# Fitting a minibinder to an Algoriphagus PIN domain

A phenylalanine on a helix of the target, a PIN domain-containing protein from Algoriphagus, offers its ring to a cluster of side chains on a 94-residue minibinder. All structures and binding effects described here are computed, not measured.

Target sequence: MKIFFDVNVVLDIAIKRTKDPGIFNKLTFALESGKIKGYVTTGLIQTVSYFLLKYLDYNKTREILTIIVPMFHFLDGDEKDILNALRMDSKDIEDAIFYQISLSNQIDAIVTSDRDFLKLSNTYLPVLTPEELVRRLD

Starting binder sequence: MKDLDERAKRIAKAVKELIRRKLKKVSGRFKFYFELIIFKLDFFEELGELEAIVELIKDFIEVTEEYFPDFGKEIKEVVGEEVKELKEEFKKER

Folding the sequences together gives this model.
């Protein structure tokens, strides 16, 4: 099962910001066991890096990225993905770009905690919370 | 409060040592998962998020018992009772 991971889920895998890391531990284990194939883009990792630097110094950010980047496969987007994203009725251009890249690459679902991204969910490309995805893996 | 902090740091140290021994014998994908756990234990200690250390270790034991039963049992034998006690002590301070 091919899963596209949104910025907020990657951040929570890296540095869970709540006292209950259990769901994100299960997602990380699913990635490492091969139950799912996780996908991101280089641009997504640039955004993750920006947010990590708000909580970590430069060297710690490099360390955590060195650990988590190898857990993922990388997708390429192109001009068509961006133009298709701009035609979507979405307030978040980045989410729309990730959505279109996912469609172009036969991704089975997107995982995100963002309520606005979840609204893009449909029968052709489900957009799931981390909790919903973990339940599907049982 | 200082007692709970030192106890949480001790179980974090013990778990990291167990993981490091396991990493000497393991290659491939689970390497990054185990490295991530060490990173998070260090990160939470630096932030003073000591209850998060206890919760992370509890969840790590549960996941590891499912996929690595012998390793999970080993971790539970070393720190399982202290994890349980620390969770109860942190509940009392709320």

That phenylalanine is target F29, and the binder meets the surrounding site mainly through helices 2 and 3. Each design makes substitutions in the parent sequence, meaning the best binder so far.

## Design 1: K31->H/Y33->R/L36->V

On binder helix 2, K31 grazes target E32, Y33 rests against target T28, F29 and E32, and L36 meets target M71. Is replacing all three bad news for binding?

Yes, the prediction is very bad news: no reliable bound arrangement emerges. Lost hydrophobic packing may be responsible, but no substitution can be singled out.

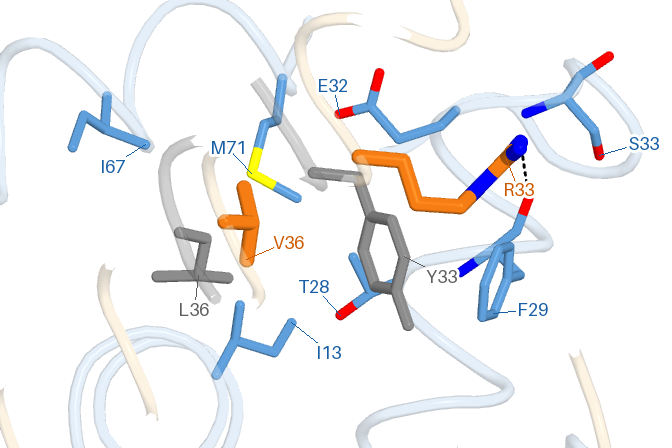
Y33->R/L36->V near target T28, F29, E32 and M71, with old side chains gray, new ones orange and target residues blue. Only one of the repeated predictions is pictured each time, with dashes for its possible hydrogen bonds; the text follows the consensus of the predictions, so the two can differ.

## Design 2: Y67->K

Binder Y67, on helix 3, touches target F29 and hydrogen-bonds to target K35. Is binding enhanced by lysine here?

No, predicted binding is essentially unaltered, and the parent sequence stays. Lysine keeps the F29 contact without the hydrogen bond, suggesting that this bond adds little.

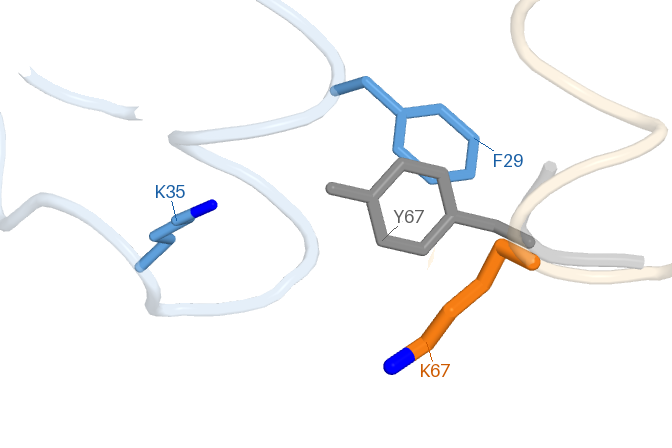
Y67->K beside target F29 and K35.

## Design 3: Y33->R/D59->L

Binder Y33 covers target T28, F29 and E32, while D59 on helix 3 skims target D20, P21, G22 and N25. Is this variant an upgrade or a downgrade?

A large predicted downgrade. Again the binder cannot be placed reliably. Y33->R, shared with design 1, is the natural suspect, although it is not tested alone.

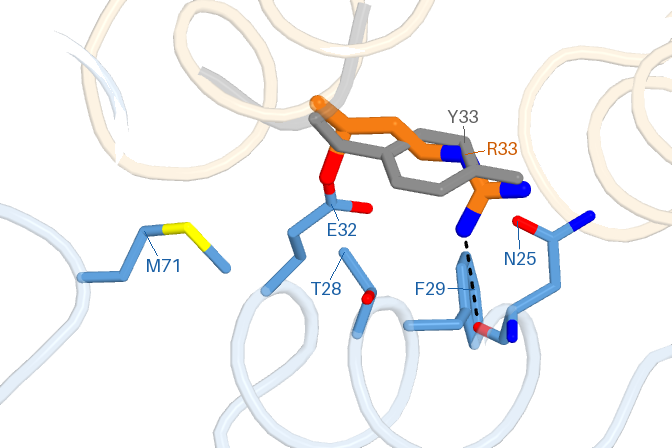
Y33->R near target T28, F29 and E32.

## Design 4: R29->K

Binder R29, in a loop, brushes target E32 and S33. Would you call lysine here beneficial, detrimental or neutral?

Neutral, by prediction, so arginine stays. Lysine keeps the charge and the faint contacts, which probably explains the tie.

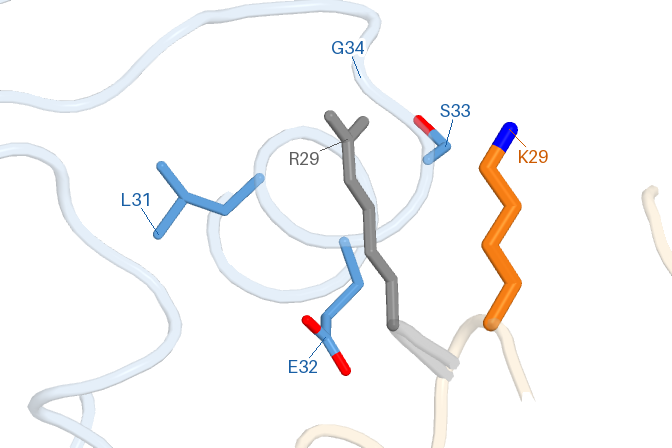
R29->K beside target E32 and S33.

## Design 5: F39->K

Binder F39, on helix 2, lies against target K60, E63, I64 and I67. May I ask whether lysine is bad news here?

Yes, it is bad news for predicted binding. K39 forms a salt bridge with target E63 and still touches I67, but leaves K60 and I64. The charge pair apparently cannot replace the ring's broad packing.

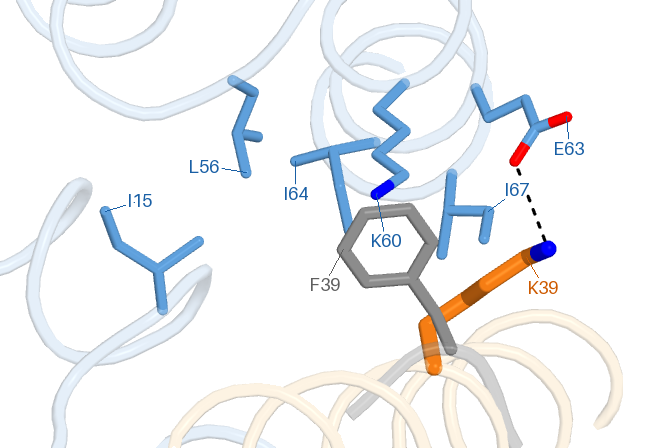
F39->K among target K60, E63, I64 and I67.

## Design 6: L36->W

Binder L36 reaches from helix 2 to target M71. Is binding enhanced by tryptophan here?

Yes, predicted binding is enhanced, and L36->W enters the parent sequence. W36 keeps target M71, adds I13, F24, N25 and T28, and hydrogen-bonds to the I13 backbone. Binder Y33 also gains a hydrogen bond to target N25. The indole probably fills space that leucine leaves empty, with its NH anchoring the ring.

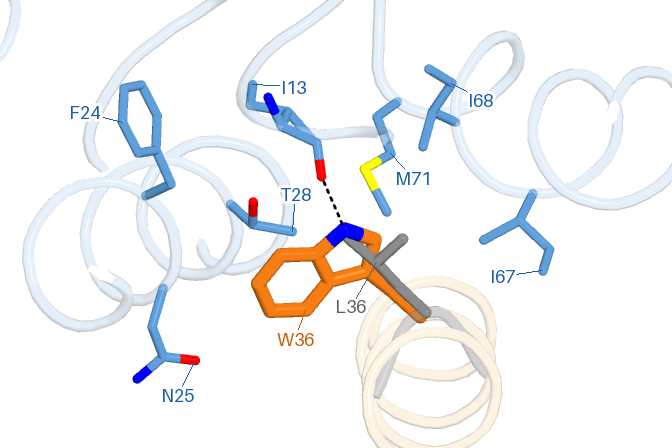
L36->W among target I13, F24, N25, T28 and M71.

## Design 7: F32->H/E49->D/R94->Q

Binder F32, on helix 2, contacts target E32, I67, P70 and M71. In the binder's loops, E49 grazes target R17, and R94 sits near the like-charged target K19. Is the variant an upgrade or a downgrade?

Neither; it is a predicted sideways move and is not kept. D49 forms a salt bridge with target R17 and Q94 removes the charge conflict, but H32 loses target I67. Gains and losses may cancel.

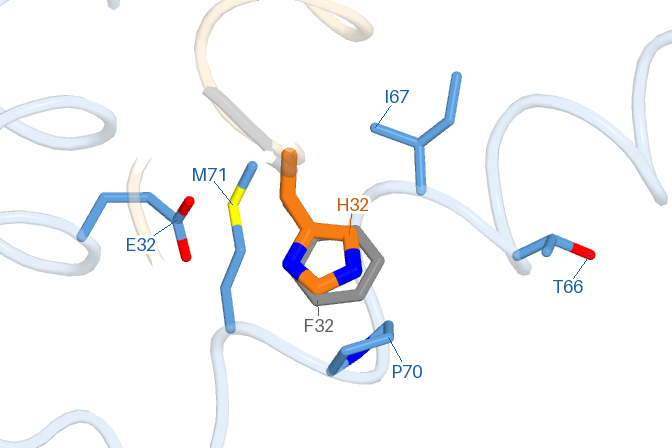
F32->H near target E32, I67, P70 and M71.

## Design 8: R29->N/Y33->H/W36->Q

Binder R29 skims target S33, while binder Y33 and W36 together cover target I13, F24, N25, T28, F29, E32 and M71. Which label fits this change: beneficial, detrimental or neutral?

Strongly detrimental in the prediction, which finds no dependable complex. Trading two large aromatics for smaller polar groups plausibly hollows out the interface.

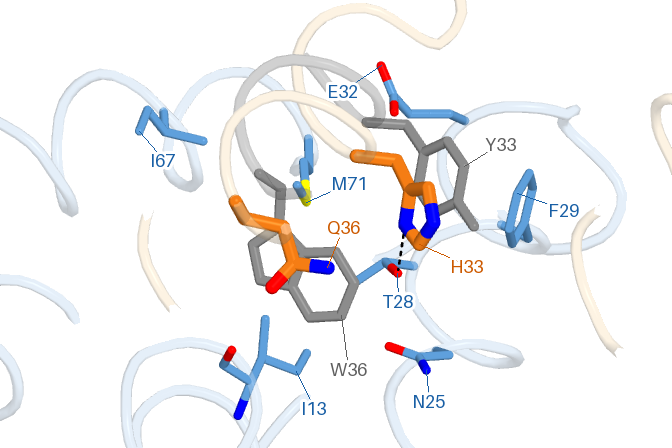
Y33->H/W36->Q near target I13, N25, T28 and F29.

## Design 9: D59->S/V63->I/Y67->N

Along binder helix 3, D59 lightly touches target P21, G22 and N25, and V63 and Y67 lean on target F29. Are these substitutions bad news for binding?

No, they are very good news for predicted binding, and all three join the parent sequence. S59 hydrogen-bonds to target N25, and I63 spans target N25, K26 and F29. N67 keeps its F29 contact, and binder F68 regains one. Helix 3 seems to fit more closely, though the credit belongs to the set.

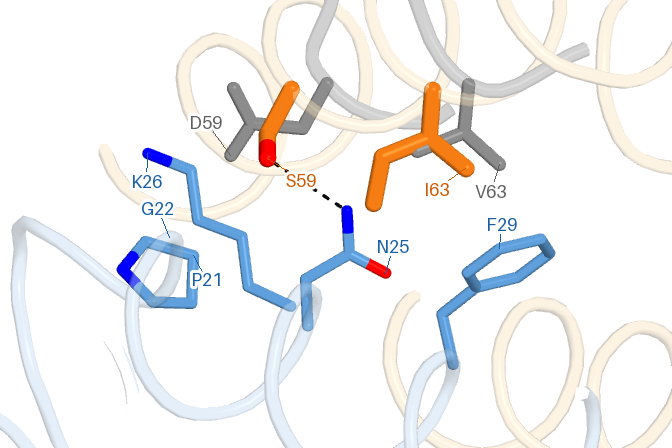
D59->S/V63->I beside target N25, K26 and F29.

## Design 10: F39->L/E49->Y

Binder F39 presses on target E63, I64 and I67, and binder E49 now forms a salt bridge with target R17. Is binding enhanced by this pair of substitutions?

No, modelled binding is diminished. L39 loses target E63, and Y49 touches R17 without pairing charges. Binder F32 and Y33 also lose backbone hydrogen bonds to target E32. Either substitution could be responsible.

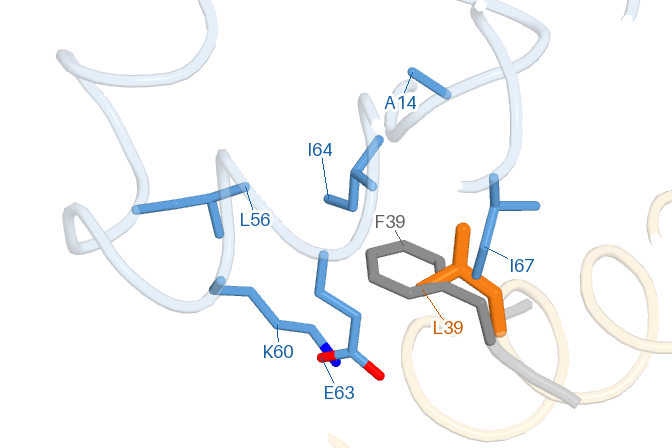
F39->L near target E63, I64 and I67.

## Design 11: R29->D/W36->L/N67->Y

Binder R29 now hydrogen-bonds to the target backbone at E32 and S33. Binder W36 nestles among target I13, F24, N25 and T28, and binder N67 touches target F29. Is changing them an upgrade or a downgrade?

A steep downgrade in predicted binding. D29 loses steady contact, perhaps repelled by target E32, while Y67 retains F29. L36 meets target T28, I67 and M71 but cannot supply tryptophan's hydrogen bond. This agrees with design 6 without isolating position 36.

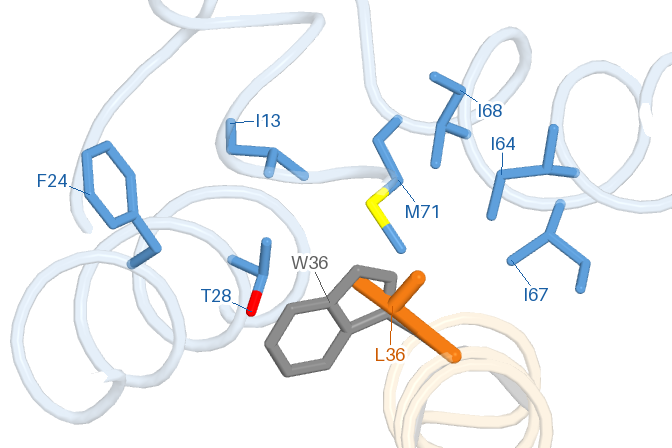
W36->L among target I13, F24, T28, I67 and M71.

## Design 12: F30->S/F43->Y/F68->L

The binder's loop residues F30 and F68 both touch target F29, with F30 also reaching target E32 and S33. On binder helix 2, F43 meets target I15. Is this variant beneficial, detrimental or neutral?

Detrimental, by a wide computed margin. S30 keeps only a backbone hydrogen bond and L68 makes no lasting contact, whereas Y43 retains target I15 and adds L56. Uncovering target F29 is the likeliest cost.

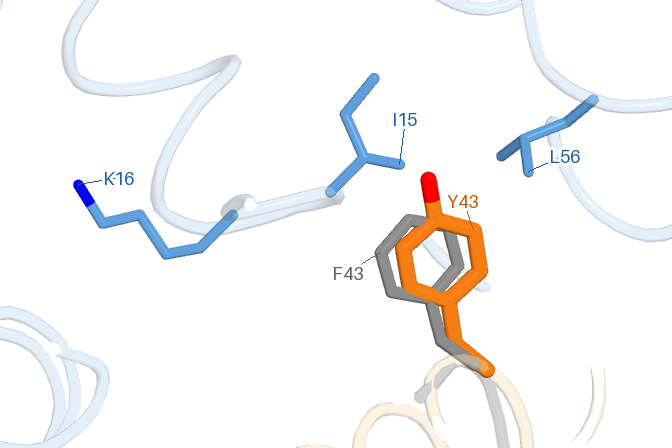
F43->Y beside target I15, K16 and L56.

## Design 13: I37->F/E46->L

On binder helix 2, I37 just reaches target N25, and E46 forms a salt bridge with target K60. Would you expect these substitutions to be bad news?

Yes, the calculation says they are. F37 settles against target N25, but L46 has no steady partner. The lost salt bridge may outweigh the new packing, or the larger ring may disturb its neighbors.

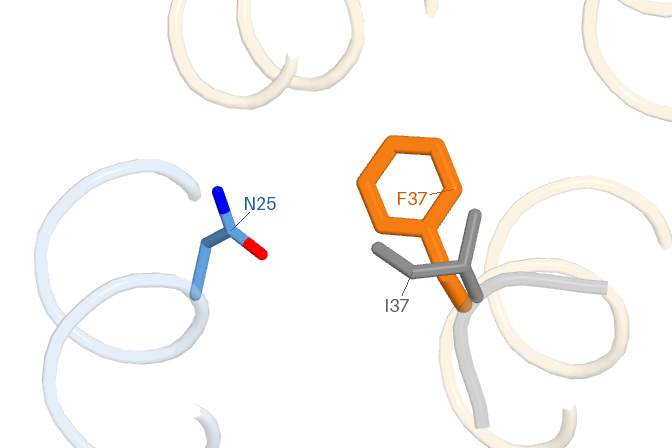
I37->F beside target N25.

## Design 14: F44->M

Binder F44, on helix 2, rests on target P21. Is binding enhanced by methionine here?

No, predicted binding is diminished. M44 contacts target R17 instead, while binder W36 loses target F24 and binder A52 loses target K19. Aromatic rings stack well on proline, so F44 may help seat the binder against this target loop.

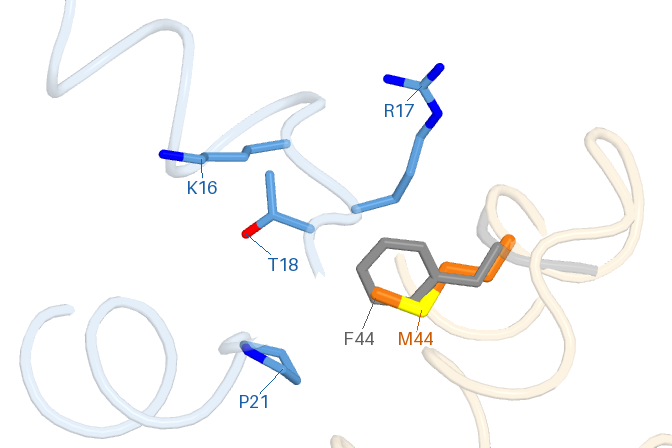
F44->M near target R17 and P21.

## Design 15: Y33->W

Binder Y33 lies across target N25, T28, F29 and E32, hydrogen-bonding to N25. Is tryptophan an upgrade or a downgrade?

Neither; the model sees a sideways move, and tyrosine stays. W33 preserves the N25 hydrogen bond and the packing against T28 and F29. A large ring with a hydrogen-bond donor appears sufficient in this setting.

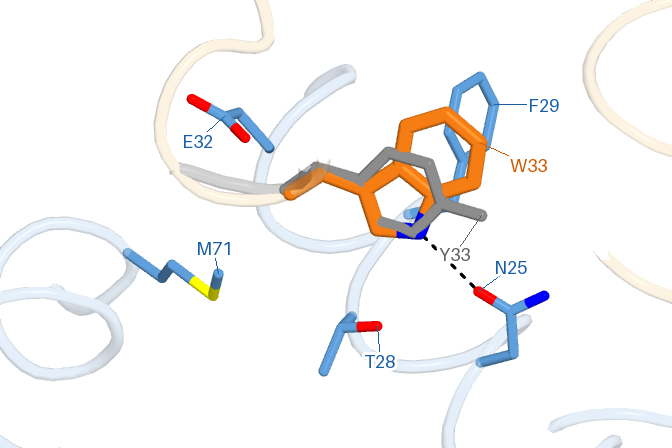
Y33->W near target N25, T28, F29 and E32.

## Design 16: K40->Q/E55->N

On binder helix 2, K40 hydrogen-bonds to the backbone of target A14. On helix 3, E55 touches target P21 and lies near the similarly negative D20. Which would you choose: beneficial, detrimental or neutral?

Beneficial, as computed, and both substitutions enter the parent sequence. Q40 hydrogen-bonds to the target backbone at I13 and A14. N55 touches target D20 and bonds to the backbone of target K19, as does the backbone of binder A52. Neutral amides probably suit this exposed backbone, and N55 also removes a likely repulsion.

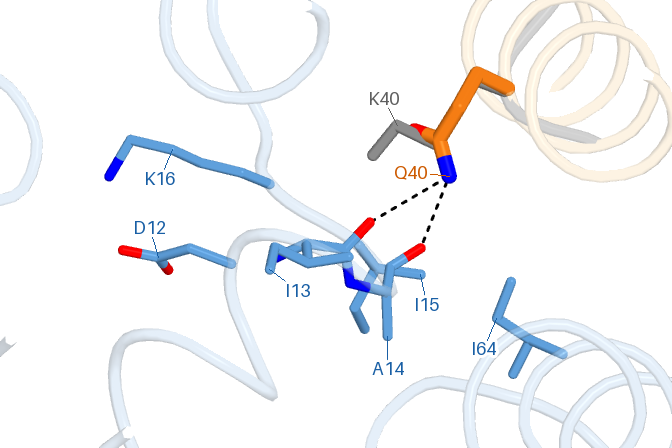
K40->Q beside target I13 and A14.

## Design 17: F30->Y

Binder F30 sits against target F29, E32 and S33. Is binding enhanced by adding a hydroxyl?

No, expected binding is essentially unaltered, so phenylalanine stays. Y30 makes the same contacts, suggesting that the ring does the work.

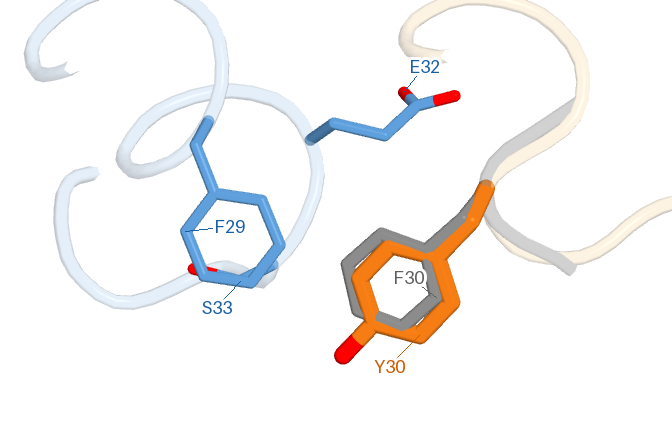
F30->Y beside target F29, E32 and S33.

## Design 18: F32->H/Y33->W/N67->H

Binder F32 contacts target E32, I67, P70 and M71. Binder Y33 bonds to target N25 and shares target F29 with binder N67. Is this combination an upgrade or a downgrade?

A large predicted downgrade. H32 gains hydrogen bonds but leaves target P70, W33 bonds to target T28 instead of N25, and H67 keeps F29. Binder W36 loses its bond to target I13. F32->H and Y33->W each appear in neutral designs from earlier parent sequences, so their combination, the changed background or H67 may be at fault.

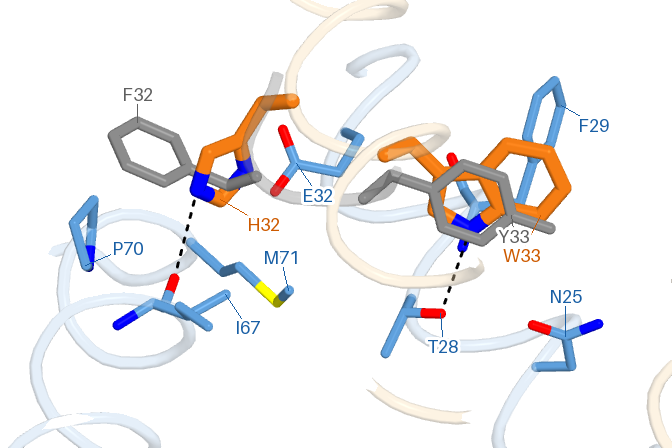
F32->H/Y33->W near target N25, T28, E32, I67 and P70.

## What the target asks of a binder

Design 16 is the best overall, with predicted binding far better than the start. It carries L36->W/K40->Q/E55->N/D59->S/V63->I/Y67->N.

Final binder sequence: MKDLDERAKRIAKAVKELIRRKLKKVSGRFKFYFEWIIFQLDFFEELGELEAIVNLIKSFIEITEENFPDFGKEIKEVVGEEVKELKEEFKKER

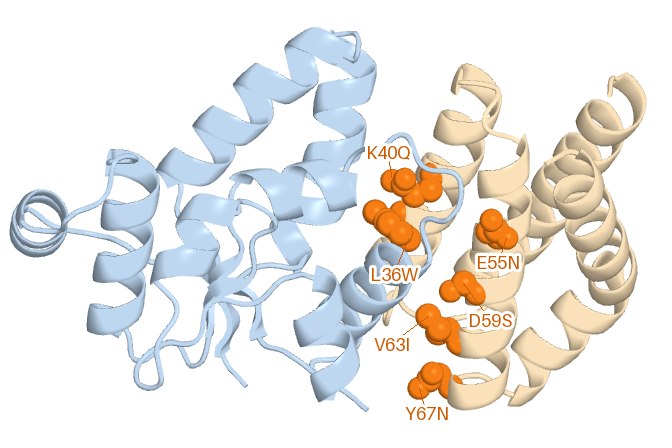
The final complex, with the target pale blue, the binder pale orange and side chains that differ from the start as orange spheres.

The predictions favor an aromatic face on binder helix 2. Single substitutions give the clearest support for W36 reaching the backbone of target I13, F39 over target I64 and I67, and F44 on target P21. Binder position 33 appears to need a large ring that can donate a hydrogen bond.

Grouped substitutions suggest surrounding target F29 with binder F30, I63 and F68, and placing neutral polar side chains at binder positions 40, 55 and 59 to meet the target's backbone and N25. They also favor keeping binder E46 and E49 opposite target K60 and R17.

The predictions discourage trading the central rings for smaller or charged side chains, even to gain a salt bridge, and they caution against assuming that substitutions tolerated separately will be tolerated together.